User: The target is phosphopantetheine adenylyltransferase from Bdellovibrionales, an enzyme of coenzyme A synthesis, and the binder is an antibody Fv.

Target sequence: MKTLVYAGSFDPITLGHLDIIKRASNLCDKLIVVVFNSQNKKYQFTTEQRLDFLKKSTENIKNIETDSSQLLLADYMNNNGHFCLVRGLRGAESIDLEESMFVTNKTLSDSLESIFLFASPKYRHISSSLVKELAPYPADLKNFVPLCVAEFLKK

Starting design: VH: DVQLVESGGGLVQPGGSRKLSCSASGFTFSSNLSHWVRQAPEKGLEWVAYILSIMNLIYYADTVKGRFTISRDDPKNTLFLQMTSLRSEDTAMYYCVRIFFPSDDYYKYFWGQGTTLTVSS VL: DIVMTQATSSVPVTPGESVSISCRSSKSKPPNDPGISIYWFLQRPGQSPQLLIYRDSNRQSGVPDRFSGSGSGTAFTLTISRLEAEDVGVYYCMQVSNGPNTFGAGTKLELK

The predicted pose of the binder on its target:
């Protein structure tokens, strides 16, 4: 076993994502964290900004590599010879969404396997969509996102 | 899926008090952000208050500050608006708004059907 | 306090046409500033409002692709292409920033 792939929009990366990255990096020789871009989706941050946040947030983790792609996830995995995905689960409210994604990916590439890590209780409530919704409010986001993101969102 | 039902409206005299409730059903996700919005007869929408439950962060419109209190009962999945010192200007349809964040890429924004408060002698 | 101005109170429309609804803010929003968000709602006669567009240009789930939001600075627009009869009602813009949320006064679309 050697390589795991953790994929997402990371728009922006959150402390929930960073927790999964740290834990998954201990389960493999190399963890590739991939920023995906869909043509039909608008993002708050550019691909370059999202990669920069990711690199700064993971600079102290030795076996992390970062990448970006506009491909379907299954195609990216096949093209690069990767077979094992890591996903986070935030408990019961996210299971249906993650199972649907798993079924879709498995249908597109039968060799793909997914492993799931439950979110730590501390971070279960955190998502990128919550962070973006809260950004205009007078809330301290240091408990939601890595420092580099929090400093960028300071008013 | 999620249905929000407001209750507790009706006729109240000026200076009176009333507590509005908003119950959620079909609920499969935690709500992290909730609002009250009101609409006076034949008028536009006016934001009243919000609560961000995970940080216990609460904000009010200036027109209601000091008189209204927003709160939640999480075991019963219910949002409240306690109103005191009611004025004729508080006469409106009151809507409950609840926002769910089920994943990084999605959220759901639900409005209740409203409950009418009338403040009149 | 941020004032949201919808200068046009009513617009007569015909199904099939494209319509734009304008909203102006008293506070300028730099392009892609996450600290200020613009929302669009539709209230059909006798119904609760429904969200159409969140955080400037994102369509809520279930909202047809004929609805689009755009704008920056002080000027924001909701565009409806190929308008349908069920699109009539009152459209409200709303801003969210560091302060009270505020709505525009609404723009009514009604059939000619």
């Amino acid at each position: 076993m050697k390589t795991l792939v953790y994929a997402g929009s990371f728009d922006p990366i959150t402390l929930g994502h960073l927790d999964i990255i740290k834990r998954a990096s201990n389960l493999c020789d190399k963890l590739i964290v991939v920023v995906f871009n869909s043509q039909n989706k608008k993002y708050q941050f550019t691909t370059e900004q999202r990669l920069d946040f990711l690199k700064k947030s993971t600079e102290n983790i030795k076996n992390i590599e970062t990448d970006s792609s506009q491909l379907l996830l299954a195609d990216y995995m096949n093209n690069n010879g990767h077979f094992c995905l890591v996903r986070g689960l935030r408990g019961a409210e996210s299971i249906d969404l993650e199972e649907s994604m798993f079924v879709t990916n498995k249908t597109l590439s039968d060799s793909l396997e997914s492993i799931f890590l439950f979110a730590s209780p501390k971070y279960r409530h955190i998502s990128s969509s919550l962070v973006k919704e809260l950004a205009p409010y007078p809330a301290d986001l240091k408990n939601f996102v890595p420092l580099c993101v929090a400093e960028f969102l300071k008013k | 899926d999620v249905q929000l039902v407001e209750s507790g409206g009706g006729l109240v005299q000026p200076g009176g008090s009333r507590k509005l409730s908003c119950s959620a059903s079909g609920f499969t996700f935690s709500s992290n952000l909730s609002h009250w919005v009101r609409q006076a007869p034949e008028k536009g929408l006016e934001w009243v208050a919000y609560i961000l439950s995970i940080m216990n962060l609460i904000y009010y419109a200036d027109t209601v500050k000091g008189r209204f209190t927003i709160s939640r009962d999480d075991p019963k999945n219910t949002l409240f608006l306690q109103m005191t010192s009611l004025r004729s200007e508080d006469t409106a349809m009151y809507y409950c708004v609840r926002i769910f964040f089920p994943s990084d890429d999605y959220y759901k924004y639900f409005w209740g059907q409203g409950t009418t408060l009338t403040v009149s002698s | 306090d941020i004032v949201m101005t919808q200068a046009t109170s009513s617009v007569p429309v015909t199904p099939g046409e494209s319509v734009s609804i304008s909203c102006r803010s008293s506070k300028s929003k730099p392009p892609n500033d996450p600290g200020i968000s613009i929302y669009w709602f539709l209230q059909r006669p006798g119904q609760s409002p429904q969200l159409l567009i969140y955080r400037d240009s994102n369509r809520q789930s279930g909202v047809p692709d004929r609805f689009s939001g755009s704008g920056s600075g002080t000027a924001f627009t909701l565009t409806i292409s190929r308008l349908e009869a069920e699109d009539v009602g009152v459209y409200y813009c709303m801003q969210v920033s560091n302060g009270p949320n505020t709505f525009g006064a609404g723009t009514k679309l009604e059939l000619k």

What is the site like?

Reply: It spans helices and loops, mostly near the target's C-terminus, and mixes charged and hydrophobic side chains. All structures and binding outcomes here come from computation, not experiment. Binder residues are marked HC (heavy chain) or LC (light chain), and unmarked residues are the target's. Numbering is sequential along each chain, and each trial builds on, and is compared with, the best design so far.

User: What happens with HC Ser103 to Arg and LC Asp33 to Glu?

Reply: Predicted binding is reduced. In CDR-H3, HC Ser103 makes a backbone hydrogen bond to Ser129. The arginine loses it and lies against Leu97, near Arg87, where like charges may repel. LC Asp33 only grazes Gln44, and the glutamate finds no lasting partner.

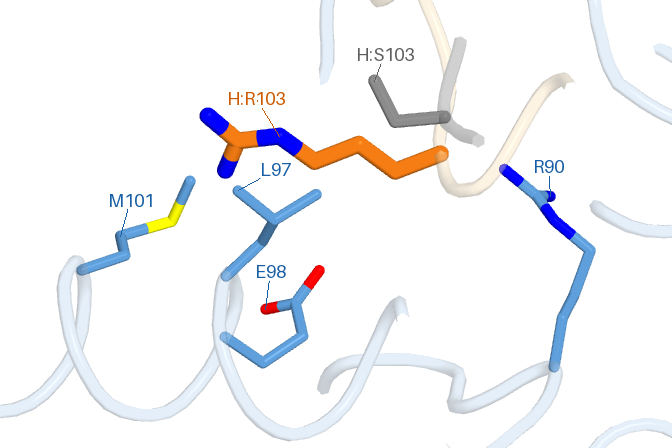
HC Ser103 to Arg near Arg90, Leu97 and Glu98, with the old side chain gray, the new one orange and target residues blue. Each close-up shows one of several predicted models, with close polar atoms joined by dashes; the text counts only contacts that most of the models share.

User: What about HC Pro102 to Asp, LC Tyr39 to Trp and LC Asn101 to His?

Reply: Predicted binding is greatly reduced, and the complex cannot be modelled reliably. The original residues hydrogen-bond to Arg90 (through the backbone), Glu133 and Tyr137, respectively. Without a trustworthy structure, the cause stays open.

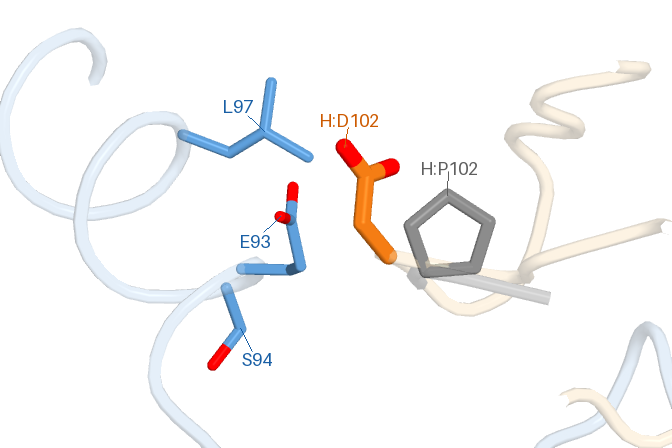
HC Pro102 to Asp, with Glu93, Ser94 and Leu97.

User: And LC Ser37 to Thr with LC Asn101 to Glu?

Reply: The pair reduces predicted binding, though the contacts do not show why. Threonine skims Pro136 as serine does, and the glutamate in CDR-L3 keeps the hydrogen bond to Tyr137.

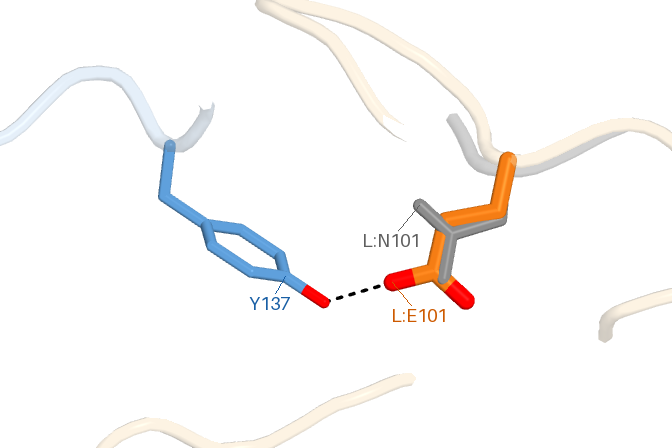
LC Asn101 to Glu beside Tyr137.

User: How do HC Leu33 to Phe, HC Leu57 to Val and HC Asp105 to Glu fare?

Reply: Predicted binding is reduced. The phenylalanine in CDR-H1 extends beyond Tyr137 to Leu130, Glu133 and Leu134, while the glutamate keeps the Lys41 salt bridge and hydrogen-bonds to Ser9. However, the shorter valine lets go of Ala139, HC Asp104 loses its backbone bond to Ser129, and LC Pro34 leaves Gln44 and Leu153. Those losses may outweigh the gains.

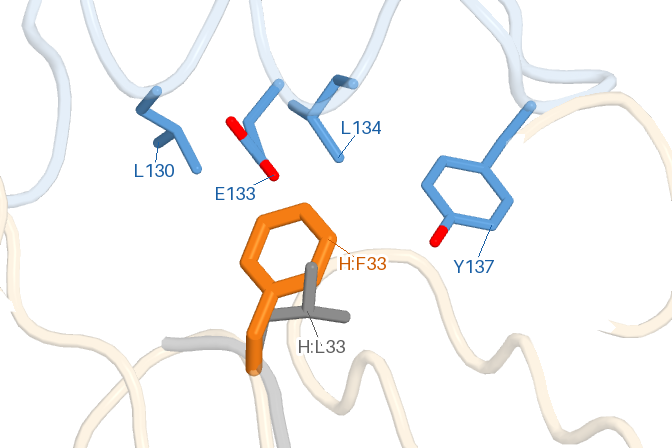
HC Leu33 to Phe among Leu130, Glu133, Leu134 and Tyr137.

User: What follows from HC Tyr59 to Leu and HC Pro102 to Phe?

Reply: These swaps leave predicted binding reduced. The tyrosine in CDR-H2 rests on Pro138, a common ring-to-ring pairing that leucine does not reproduce. The phenylalanine loses the proline's backbone bond to Arg90 and only brushes nearby residues. Either change could be responsible.

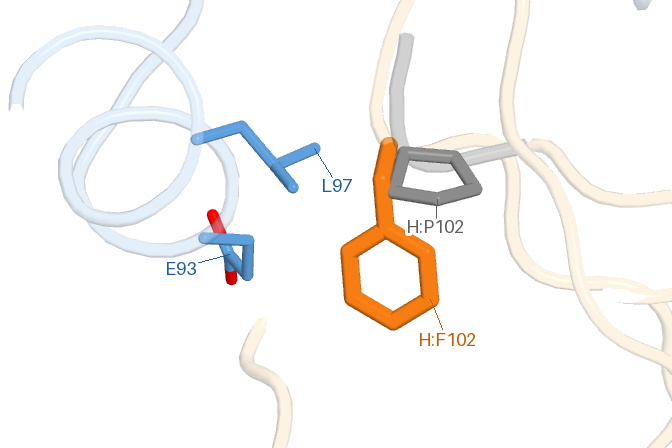
HC Pro102 to Phe near Glu93 and Leu97.

User: Suppose we take HC Asp104 to Glu, LC Gly35 to Ala and LC Ser57 to Gly?

Reply: The result is reduced predicted binding. HC Asp104 hydrogen-bonds to His17 and the backbone of Ser128 and Ser129, and forms a salt bridge with Arg90. Glutamate keeps those hydrogen bonds but loses the bridge, suggesting that length matters as well as charge. The glycine in CDR-L2 also gives up close contact with Lys42, while the alanine stays peripheral.

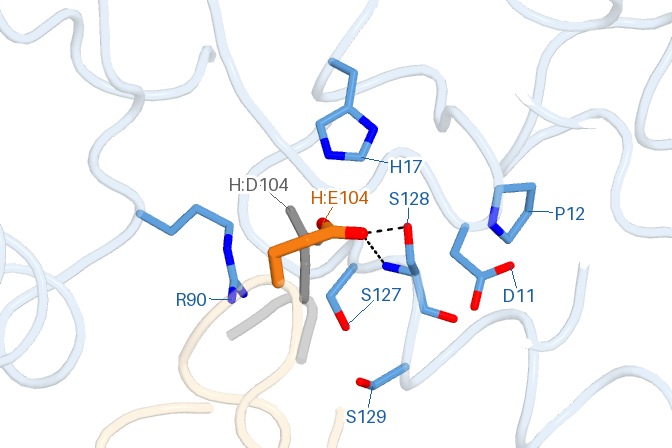
HC Asp104 to Glu, with His17, Arg90, Ser128 and Ser129.

User: What about HC Met55 to Val and LC Asn101 to Met?

Reply: Predicted binding is essentially unchanged, so neither is kept. Valine holds on to Phe144 but not Ala139, and the new methionine cannot maintain the hydrogen bond to Tyr137. HC Leu57 gains contact with Pro138 and LC Gly99 a backbone bond to Pro136, which may compensate.

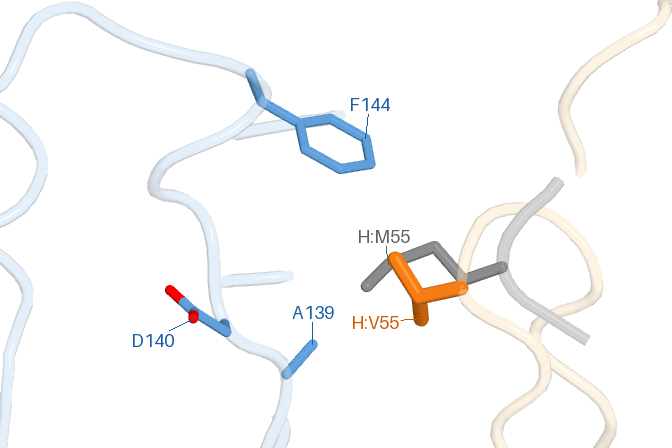
HC Met55 to Val beside Ala139 and Phe144.

User: And LC Pro34 to Leu with LC Gly35 to Pro?

Reply: Here predicted binding is reduced. LC Pro34 nestles against Gln44 and Leu153, whereas leucine meets Ala135 instead. The new proline loses the glycine's faint contact with Ala135 and Pro136, and LC Asn32 loses its backbone bond to Gln44. Moving a rigid proline probably reshapes CDR-L1.

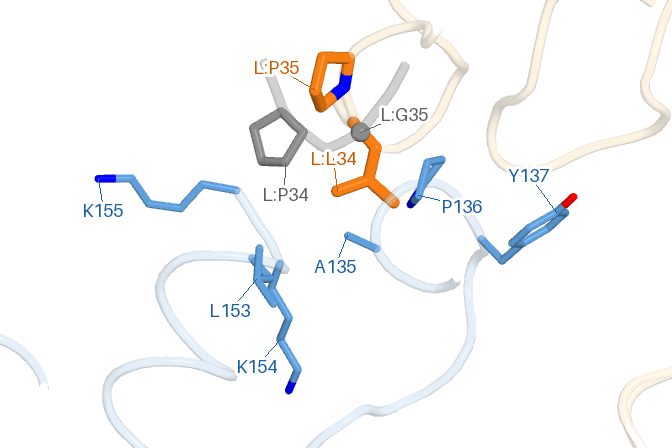
LC Pro34 to Leu and LC Gly35 to Pro near Ala135, Pro136 and Leu153, with the old binder overlaid on the new pose.

User: How about HC Ile54 to Tyr and HC Met55 to Ala?

Reply: They leave predicted binding about level and are not adopted. Both original residues contact Phe144, with the isoleucine also on His125 and the methionine on Ala139. Afterwards, tyrosine retains only His125 and alanine only Phe144. This tip of CDR-H2 seems tolerant of size changes.

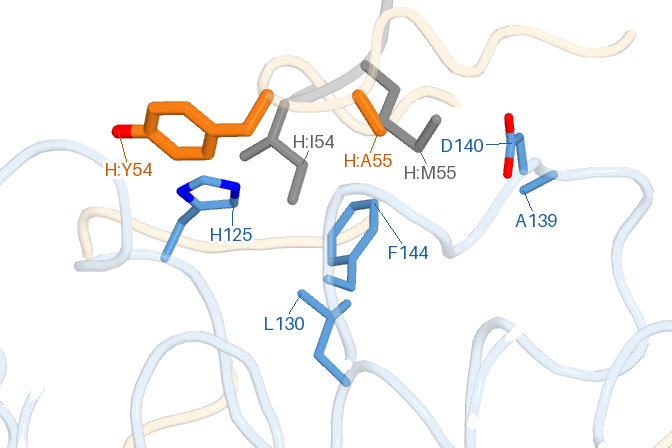
HC Ile54 to Tyr and HC Met55 to Ala, with His125, Ala139 and Phe144.

User: What do HC Asp105 to Tyr, LC Ile36 to Trp and LC Arg55 to Gln do?

Reply: Predicted binding is sharply reduced. The tyrosine trades the Lys41 salt bridge for contact with Met101, and the glutamine replaces the Glu133 salt bridge with a hydrogen bond. Tryptophan, like isoleucine, hardly reaches Pro136. Losing both charge pairs is a plausible cause, though neither is tested alone.

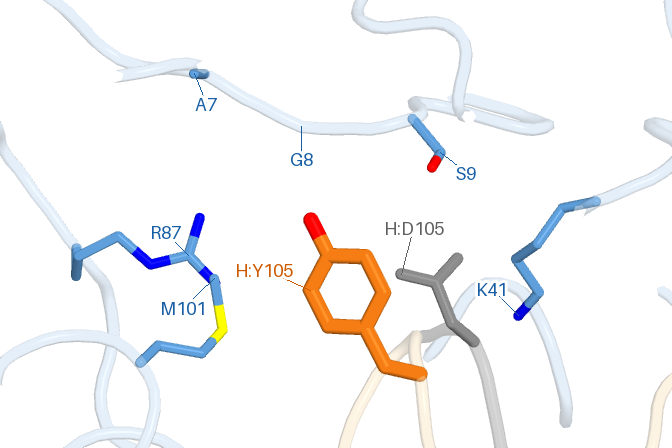
HC Asp105 to Tyr near Ser9, Lys41 and Met101.

User: What about LC Pro34 to Tyr and LC Asn58 to Phe?

Reply: Predicted binding is improved, and this becomes the best design so far. The tyrosine keeps Gln44 and Leu153 and adds Phe45 and Phe152. Where the asparagine in CDR-L2 merely grazes Lys42, phenylalanine lies along Lys42, Tyr43 and Gln44. LC Arg55 gains a hydrogen bond to Gln44 as LC Asn32 loses one. The broad rings probably suit this aromatic-rich surface, though their separate contributions are unknown.

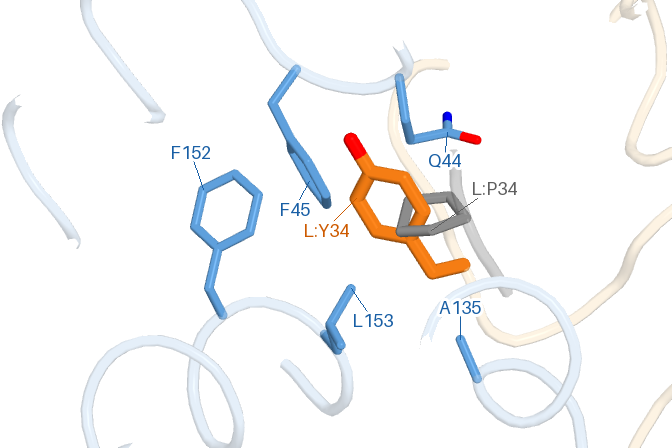
LC Pro34 to Tyr, with Gln44, Phe45, Phe152 and Leu153.

User: And HC Phe29 to Ser, HC Leu33 to Ile and HC Tyr107 to Phe?

Reply: Together they improve predicted binding and are carried forward. Serine largely gives up the ring's contact with Glu93, which now hydrogen-bonds to HC Thr28. Isoleucine adds Leu134 to the Tyr137 contact, and the new phenylalanine in CDR-H3 keeps Glu133 but drops Ser129. HC Asn32 also meets Leu130, and HC His35 hydrogen-bonds to Tyr137. CDR-H1 may simply fit better, but no single swap can take the credit.

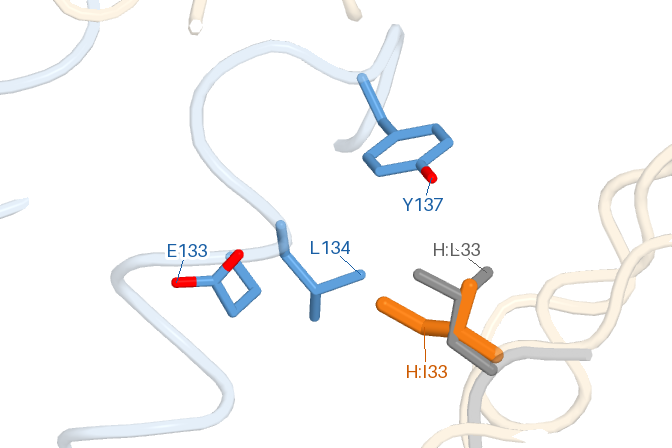
HC Leu33 to Ile beside Glu133, Leu134 and Tyr137.

User: What comes of HC Ser31 to Thr and HC Met55 to Leu?

Reply: Predicted binding is much the same, so the best design so far stands. Leucine covers Ala139 and Phe144 as methionine does. Threonine reaches His125 and Leu130, unlike serine, but the recently gained contacts of HC Thr28, HC Asn32 and HC His35 disappear, perhaps cancelling any benefit.

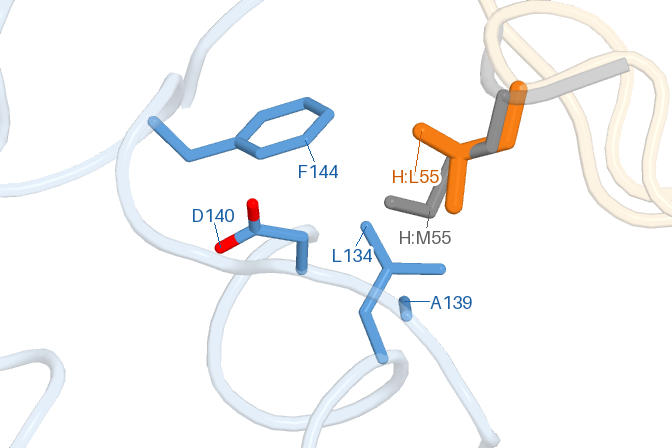
HC Met55 to Leu near Leu134, Ala139 and Phe144.

User: What about HC Leu57 to Phe and HC Phe107 to Met?

Reply: With predicted binding practically unchanged, neither is retained. HC Leu57 now rests on Pro138, and phenylalanine does likewise. Methionine takes over the contact with Glu133. Each hydrophobic side chain appears to do its predecessor's job.

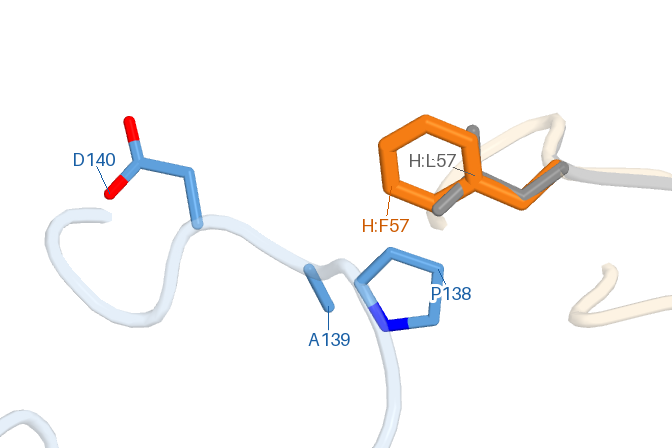
HC Leu57 to Phe, with Pro138, Ala139 and Asp140.

User: And HC Tyr50 to Met, HC Ser103 to Thr and LC Ser97 to Phe?

Reply: Predicted binding holds steady, and the swaps are set aside. Methionine still lies against Tyr137, threonine keeps the backbone bond to Ser129, and phenylalanine, like serine, only skims Pro136. CDR-H1 contacts shuffle, gaining His125 but losing the hydrogen bond to Glu93.

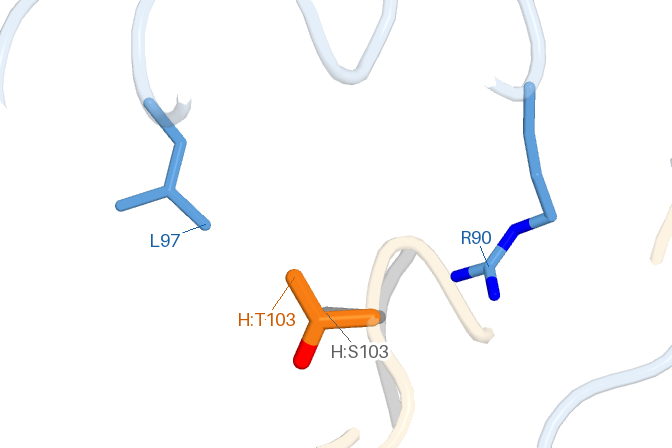
HC Ser103 to Thr near Arg90 and Leu97.

User: Which design is best overall?

Reply: It combines LC Pro34 to Tyr, LC Asn58 to Phe, HC Phe29 to Ser, HC Leu33 to Ile and HC Tyr107 to Phe. Predicted binding is greatly improved over the start, with a confidently modelled interface.

Final design: VH: DVQLVESGGGLVQPGGSRKLSCSASGFTSSSNISHWVRQAPEKGLEWVAYILSIMNLIYYADTVKGRFTISRDDPKNTLFLQMTSLRSEDTAMYYCVRIFFPSDDYFKYFWGQGTTLTVSS VL: DIVMTQATSSVPVTPGESVSISCRSSKSKPPNDYGISIYWFLQRPGQSPQLLIYRDSFRQSGVPDRFSGSGSGTAFTLTISRLEAEDVGVYYCMQVSNGPNTFGAGTKLELK

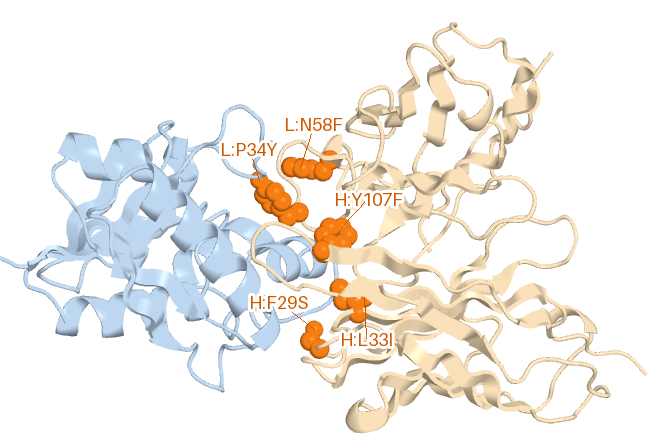
The whole final complex, with the target pale blue, the binder pale orange and side chains that differ from the start as orange spheres.

User: So what does this target want from a binder?

Reply: The predictions favor a charged core with hydrophobic contacts around it. HC Asp104 pairs with Arg90 and His17, HC Asp105 with Lys41, and LC Arg55 and LC Tyr39 with Glu133, while the CDR-H3 backbone holds Ser129. Aromatic rings at LC positions 34 and 58 suit the surface formed by Lys42 to Phe45, Phe152 and Leu153.

Hydrophobic residues, including HC Ile33, HC Leu52, HC Phe101 and LC Val96, cover Leu130, Leu134, Pro136 and Tyr137. HC position 103 does well with serine or threonine, and HC positions 50, 54, 55 and 107 accept other hydrophobic side chains.

The predictions argue against removing salt bridges, lengthening HC Asp104, placing a positive charge near Arg87, replacing HC Pro102 with aspartate or phenylalanine, or shifting the proline in CDR-L1. Since every trial combines swaps, these preferences remain inferences.